The binder covered a patch of strands and neighbouring loops on a secretion system C-terminal sorting domain-containing protein from an Ignavibacteriota bacterium.

Target sequence: MGKTMEEILPTEFQLKQNYPNPFKERTTIKFCVRDKARIGVEVFDSGRNKVETLVKEIKEAGTYKVEFNAKELANGIYFYRLQAGDFIETKKMVLLR

The starting binder, a helical miniprotein of 84 residues: MSYEEAFERFAELVSKYASKEEDAKKFIVEILVNGAENEYGNIDFDIFLSKVKEYLSPDISYEDLRDILEGAQIILRHENEYNQ

Backbone model:
């Protein structure tokens, strides 16, 4: 479980800005699930090619974190996208070693 | 110049004129992630200069300032080409 009993359930689907940003190797992406849905979280490079799928499963309402590891990717701008049914939100992150 | 080369040069010049690593990081995020674009998708020059003033040395040369702006534009233009 990615939440505590004290956690207030999210009132909306939300994709949060990654931290750290810029990142050298690893960064954390947080997102909010308003109600049970099939969740996709994907990372794309600056040319919009898919780099990795971080989440592809049904999740209950809650706040979640996933780690992205840059591995051997080049410095630059990357995009990460949350999809939850009809909800889609994309944000940018900067890889800089 | 390739996208990768533009990004590396941009980051190098920003780091040269930031007094500490945190200021370089904040500048990079403000320009590349949080940057304000005008209605044509170009960097707003007034906003760019305000971030330079906030995070970078006032002693920055005109040539290096121009190169930082041009680098940022190359990087962001690359995104727009693929984003339609």
């Amino acid at each position: 479980m990615g939440k505590t009993m004290e956690e207030i359930l999210p009132t909306e689907f939300q994709l949060k800005q990654n931290y750290p940003n810029p990142f050298k190797e690893r960064t954390t992406i947080k997102f909010c699930v308003r109600d049970k849905a099939r969740i996709g979280v994907e990372v794309f490079d600056s040319g919009r090619n898919k780099v990795e799928t971080l989440v592809k499963e049904i999740k209950e309402a809650g706040t979640y974190k996933v780690e992205f590891n840059a591995k051997e990717l080049a410095n630059g701008i990357y995009f990460y996208r949350l999809q939850a049914g009809d909800f889609i939100e994309t944000k940018k992150m900067v890889l800089l070693r | 110049m390739s996208y990768e080369e533009a990004f590396e040069r941009f980051a190098e010049l920003v780091s040269k004129y930031a007094s500490k690593e945190e200021d370089a990081k904040k500048f990079i995020v403000e320009i590349l992630v949080n940057g304000a674009e005008n209605e044509y998708g170009n960097i707003d020059f007034d906003i760019f200069l305000s971030k330079v003033k906030e995070y970078l040395s006032p002693d920055i040369s005109y040539e290096d300032l121009r190169d930082i702006l041009e680098g940022a534009q190359i990087i962001l233009r690359h995104e727009n080409e693929y984003n339609q």

The target's strands presented Gly76, Ile77, Phe79, Lys92 and Val94, while its loops supplied Asn21, Pro22, Lys24, Ser46, Gly47, Arg48, Asn75 and Leu96. Binder helices 1, 2 and 4 lay against this surface. All structures and binding effects described here were computed, and none was measured. Each round made substitutions in the reference, the best binder up to that point.

Round 1, Y3E+E8A+I28S, ranked far worse. In binder helix 1, Tyr3 had rested on target Ser46 and Gly76 and hydrogen-bonded to the Ile77 backbone, while Glu8 had bonded to target Asn75. Binder Ile28, in helix 2, had grazed a nonpolar patch. The variant had no reliable pose, and no substitution could be singled out.

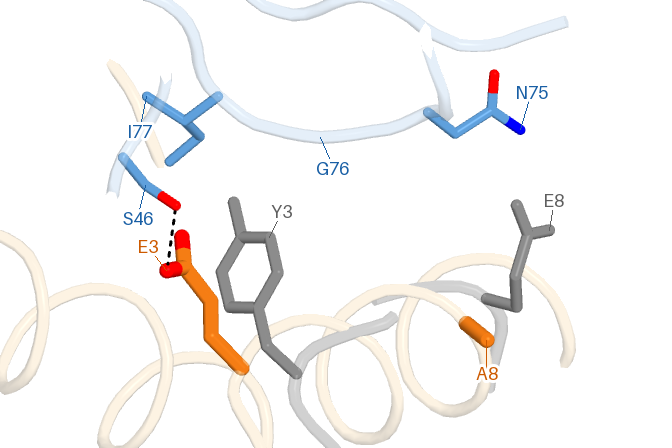
Y3E and E8A near target Ser46, Asn75, Gly76 and Ile77, with old side chains gray, new ones orange and target residues blue. Dashes in these pictures mark polar contacts in a single prediction; the discussion ignores those that don't recur across predictions.

Y3L+F7I ranked worse in round 2. Binder Leu3 lacked tyrosine's hydrogen bond and only brushed target Ser46. Where binder Phe7 had covered target Asn75, Gly76 and Val94, isoleucine kept only Gly76. The smaller aliphatic groups probably could not span the same surface as the rings.

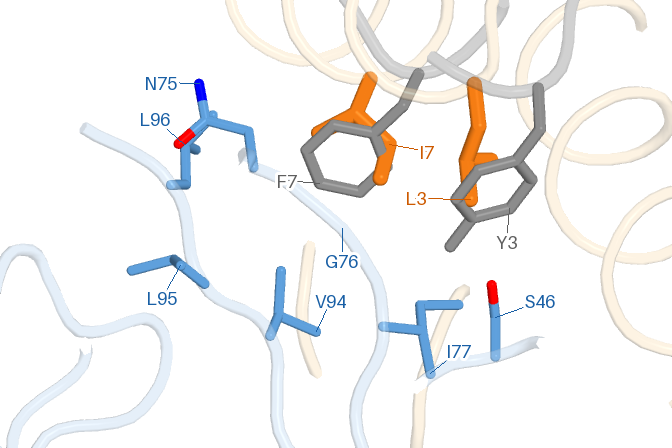
F7I and Y3L beside target Ser46, Asn75, Gly76, Ile77 and Val94.

Round 3, E8D+L32M+E79I, ranked better and became the reference. In binder helix 4, Ile79 gave up glutamate's salt bridge to target Lys92 but packed against Ser46 as well as Ile77 and Phe79. A nonpolar group plausibly suited those neighbours, although it was not tested alone. Binder Met32 kept leucine's contacts, and the shorter Asp8 lost the bond to target Asn75.

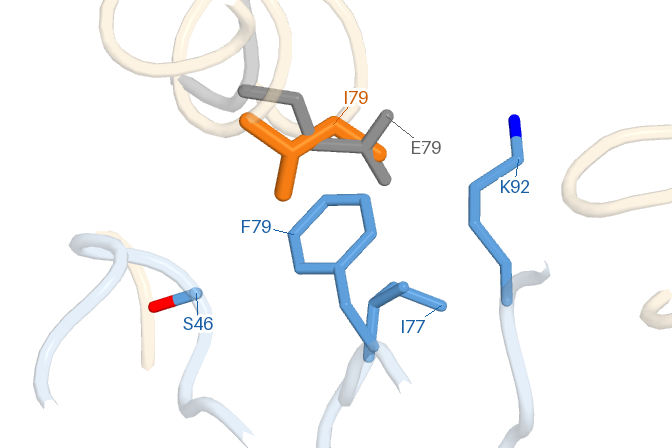
E79I among target Ser46, Ile77, Phe79 and Lys92.

E21Q+I28K+N83D, in round 4, was predicted to be strongly deleterious. Binder Glu21 had formed a salt bridge with target Lys24, and Asn83 a hydrogen bond with target Arg48. No dependable pose emerged. Removing the first charge, or placing lysine near target Val94 and Leu96, may have been responsible.

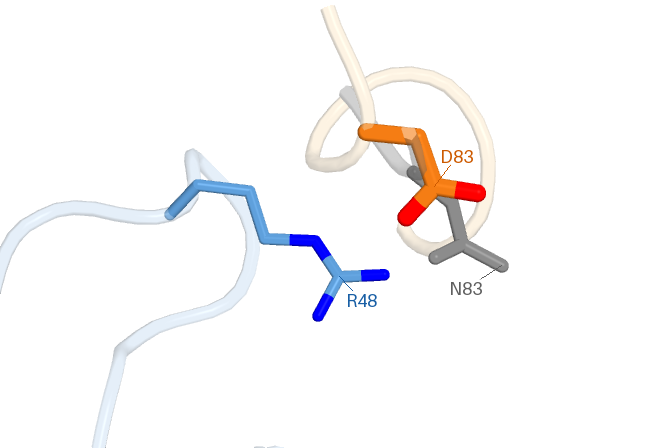
N83D near target Arg48, with the variant laid onto the earlier design's pose.

In round 5, D8P+K25E+V29A ranked far worse. Binder Glu25 still lay on target Pro22, as lysine had, but Ala29 scarcely reached Asn21 and Pro22, where valine had packed. Binder Pro8 made no lasting contact and, lacking a backbone amide hydrogen, may have disturbed helix 1.

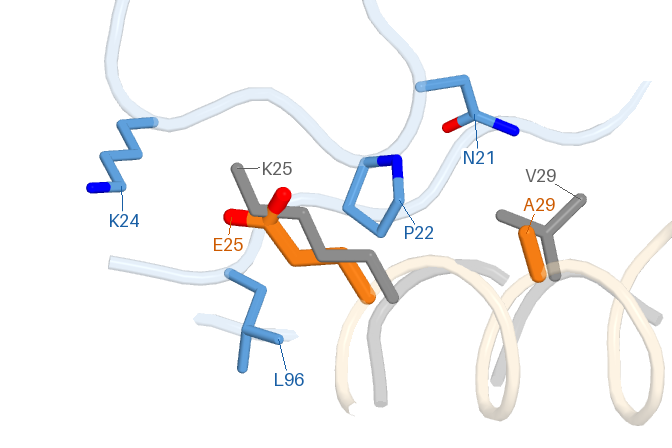
K25E and V29A near target Asn21, Pro22, Lys24 and Leu96.

Round 6 tried Y3W+E37S+I79E, which ranked much worse and could not be placed with confidence. Tryptophan removed the binder's Tyr3 hydroxyl, and glutamate returned a charge beside target Ile77 and Phe79. Binder Glu37, in a loop, had made no steady contact. The starting design had accommodated Glu79, so that change alone seemed an unlikely explanation.

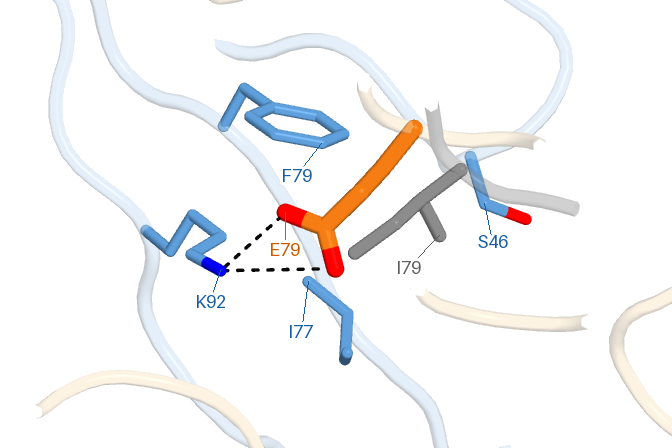
I79E beside target Ser46, Ile77, Phe79 and Lys92.

F7H+H78A+N83T was predicted to be highly deleterious in round 7. It put a smaller, more polar ring where binder Phe7 had covered target Asn75, Gly76, Ile77 and Val94. It also replaced binder His78 and Asn83, which had hydrogen-bonded to target Ser46 and Arg48 respectively. The resulting pose was uncertain.

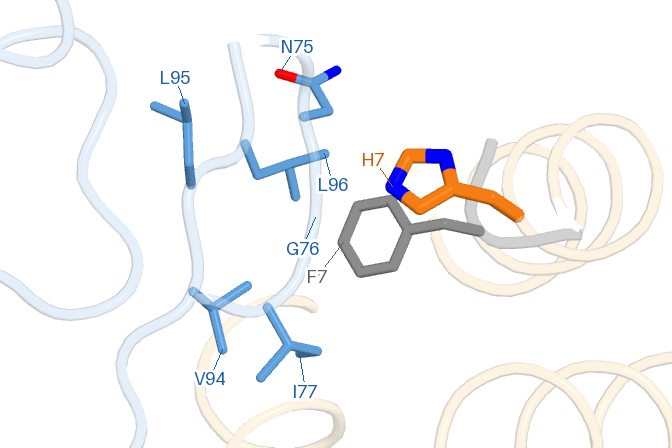
F7H near target Asn75, Gly76, Ile77 and Val94, with the variant overlaid on the earlier design's pose.

Round 8, I28Y+I79V, ranked far below the reference. Binder Tyr28 packed on target Leu96, which isoleucine had only grazed, while Val79 kept target Ile77 and Phe79 but lost Ser46. Binder Tyr3, Phe7 and His78 also shed packing, perhaps because the bulky new ring displaced the helices.

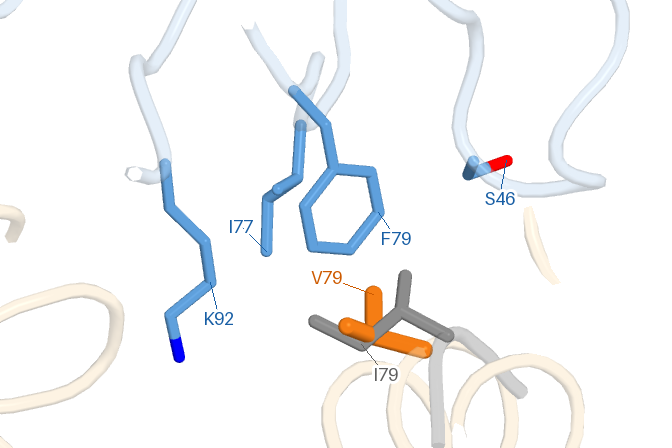
I79V near target Ser46, Ile77, Phe79 and Lys92.

D8E+I79V+Y82F was predicted to be neutral in round 9 and was not kept. Binder Phe82 lay on target Gly47 and Arg48 as tyrosine had, adding a backbone hydrogen bond to Arg48, so the hydroxyl appeared dispensable. Binder Glu8 made no steady contact. Val79 behaved as in round 8, which pointed to Tyr28 as the likelier problem there.

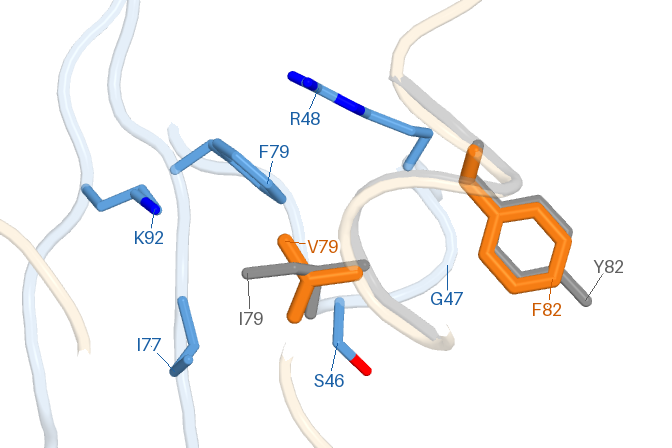
Y82F and I79V with target Ser46, Gly47, Arg48, Ile77 and Phe79.

In round 10, M32L+Y62L ranked better, and both substitutions were carried forward. Like methionine, binder Leu32 packed on target Ile77 and made a backbone hydrogen bond with Lys92. Binder position 62, in helix 4, had no steady target contact with either residue. Binder Ala11 regained target Leu96, but other packing was lost, and the contacts did not explain the gain.

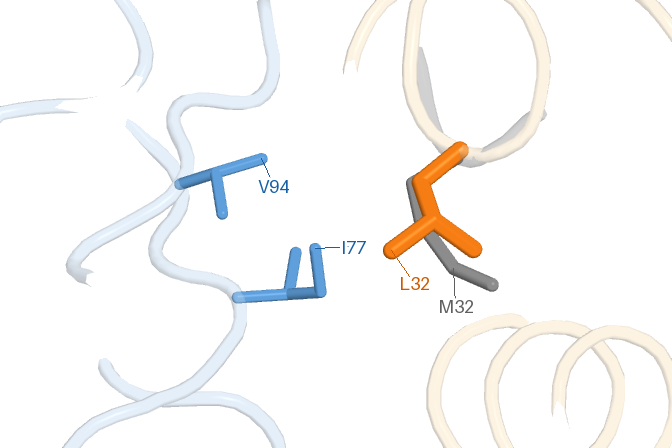
M32L beside target Ile77 and Val94.

V33Q+H78L+Y82L ranked far worse in round 11. Binder Val33 had lightly touched target Gln17, Asn21, Lys92 and Val94. The leucines removed binder His78's hydrogen bonding to target Ser46 and Tyr82's ring over Gly47 and Arg48. With no trustworthy pose, these effects could not be separated.

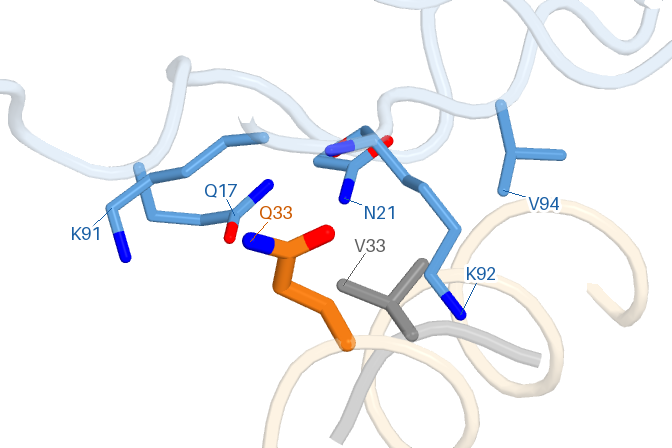
V33Q near target Gln17, Asn21, Lys92 and Val94, with the variant superposed on the earlier design's pose.

Round 12, Y3W+I79L+Q84L, was predicted to be strongly deleterious. Binder Leu84 packed on target Phe44, Arg48 and Phe79, where glutamine had only brushed Arg48, and Leu79 kept isoleucine's partners. Binder Trp3 covered target Ser46 and Gly76 but lost the hydrogen bond to the Ile77 backbone. That loss may have outweighed the added packing.

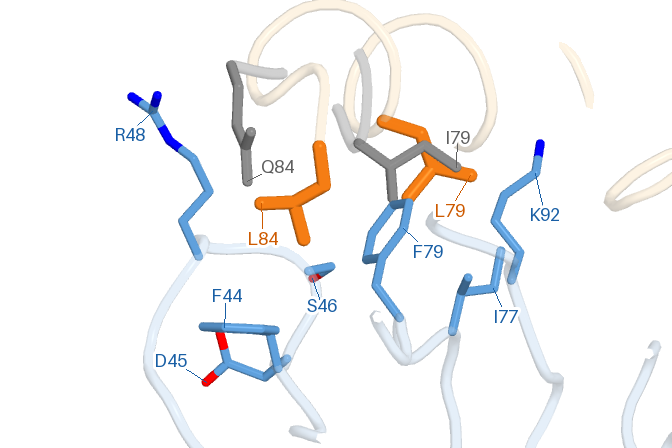
I79L and Q84L among target Phe44, Arg48, Ile77 and Phe79.

F7Y+L76Y+Q84I ranked worse in round 13. Binder Tyr7 kept phenylalanine's contacts, added target Ile77 and hydrogen-bonded to the Leu95 backbone. Binder Tyr76 lost leucine's light touch on target Lys92, and Ile84 still only grazed Arg48. The contacts offered no clear reason for the decline.

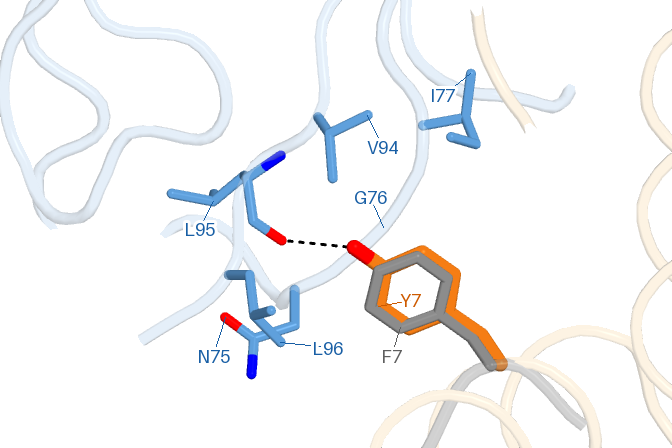
F7Y beside target Asn75, Gly76, Ile77, Val94 and Leu95.

In round 14, E21D+L32A ranked much worse. Binder Asp21 kept the negative charge but lost the salt bridge to target Lys24, presumably because it was too short. Binder Ala32 retained target Ile77 and the backbone bond to Lys92, though a methyl group would fill less space than leucine.

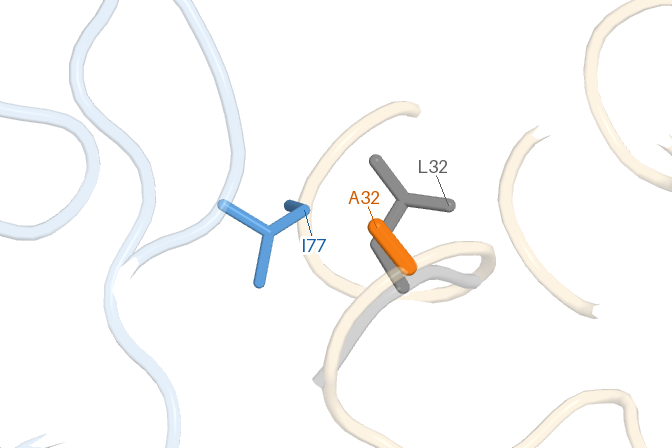
L32A next to target Ile77.

Round 15, D8E+I75A+I79V, was predicted to be beneficial and gave the new reference. Binder Glu8 and Ala75 only skimmed target Asn75 and Ile77 respectively, like their predecessors, while Val79 added Ser46 to Ile77 and Phe79. Binder Phe7, Ile28 and Leu32 gained packing on target Leu96, Pro22 and Val94 respectively. D8E and I79V had been part of a neutral set in round 9, so Ala75 may have let the helices settle closer, but the backgrounds differed.

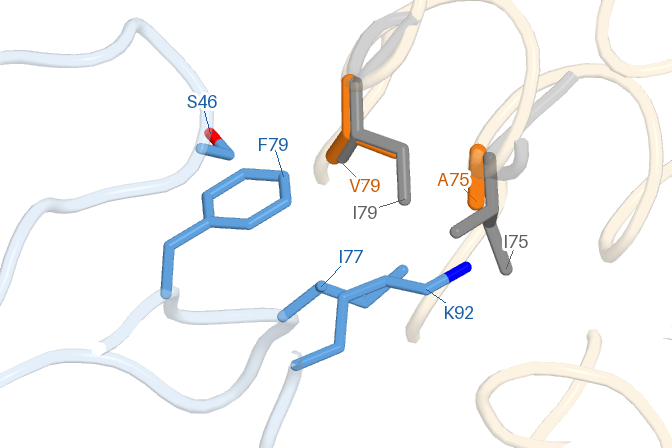
I79V and I75A near target Ser46, Ile77, Phe79 and Lys92.

H78E+Y82D ranked worse in round 16. Binder Glu78 lost histidine's hydrogen bond and packing with target Ser46, and Asp82 gave up the ring's packing on Gly47 and Arg48. No salt bridge to that arginine formed, suggesting that a nearby opposite charge was a poor replacement for close fit.

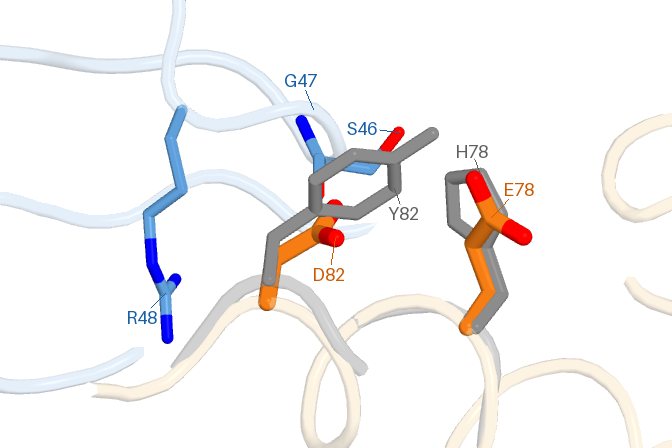
Y82D and H78E beside target Ser46, Gly47 and Arg48.

Round 17, L32A+E37I+H78L, ranked far worse. Binder Ala32 no longer reached target Val94. Binder Ile37 lost the salt bridge that glutamate made with target Lys92 in this reference, and Leu78 could not hydrogen-bond to Ser46. Binder Phe7 and Ala11 lost packing too, consistent with a broad loosening.

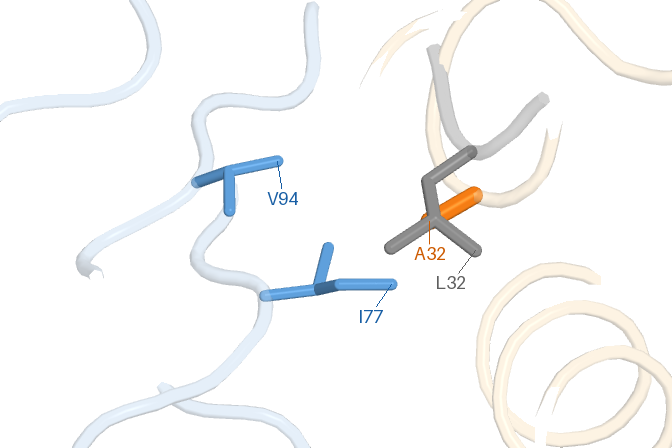
L32A near target Ile77 and Val94.

F7L+I28L+A36D was predicted to be severely deleterious in round 18. Binder Asp36, in a loop previously without contact at that position, gained a salt bridge to target Lys92, and Leu28 traded target Val94 for Leu96. Binder Leu7 kept only Gly76 of the broad target patch under phenylalanine, probably the larger cost, echoing isoleucine in round 2.

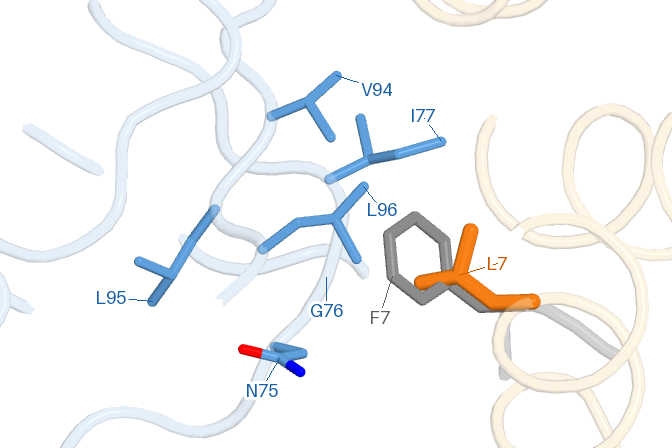
F7L beside target Asn75, Gly76, Ile77, Val94 and Leu96.

In round 19, F7N+L32I ranked far worse and yielded no credible pose. Binder Phe7 and Leu32 had both packed on target Ile77 and Val94. Small, polar asparagine would cover that surface poorly, and isoleucine, branched near the backbone, might not fit leucine's space.

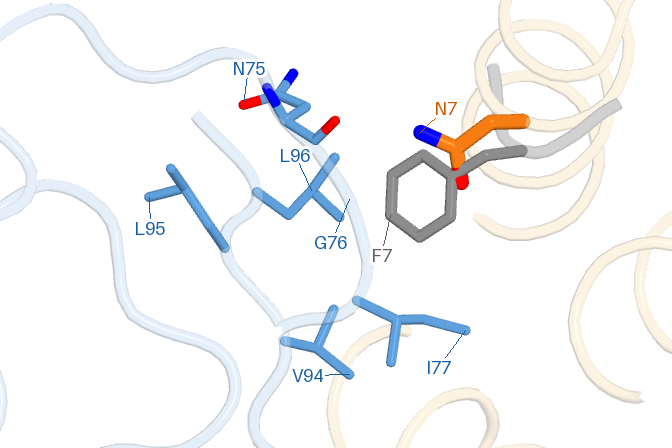
F7N near target Gly76, Ile77, Val94 and Leu96, with the variant laid onto the earlier design's pose.

The best design overall came from round 15. It ranked far better than the start, had a confidently predicted interface, and differed from the starting binder by Y62L+I75A+E79V.

Final sequence: MSYEEAFERFAELVSKYASKEEDAKKFIVEILVNGAENEYGNIDFDIFLSKVKEYLSPDISLEDLRDILEGAQIALRHVNEYNQ

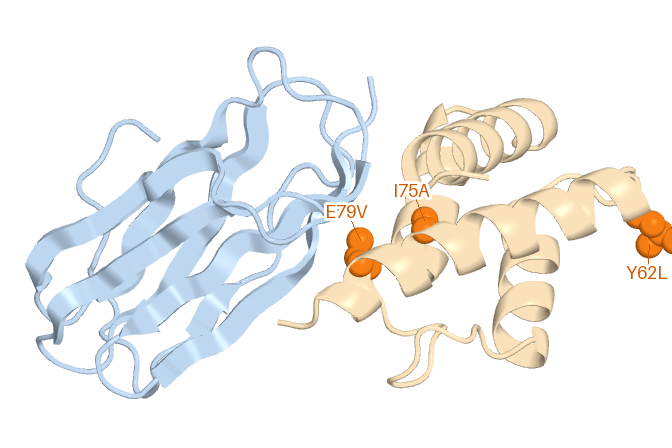
The whole final complex, with the target pale blue, the binder pale orange and side chains that differ from the start as orange spheres.

For this target, the predictions favored close nonpolar packing over Ile77, Phe79, Val94 and Leu96. On the binder, that meant phenylalanine at 7, leucine at 32, valine or isoleucine at 79, and a small alanine nearby at 75, with Ile28 and Val29 against target Pro22. Around this core they favored binder Tyr3 bonding to the target's Ile77 backbone, His78 bonding to Ser46, an aromatic ring at 82 over Gly47 and Arg48, and glutamates at 21 and 37 reaching target Lys24 and Lys92.

Because substitutions always came in groups, these preferences remained inferences. The predictions argued against replacing the binder's Tyr3 or His78, shrinking positions 7, 29 or 32, placing bulky or polar groups at 28, and putting proline in helix 1. They also gave no support to gaining a peripheral contact at the expense of the central packing.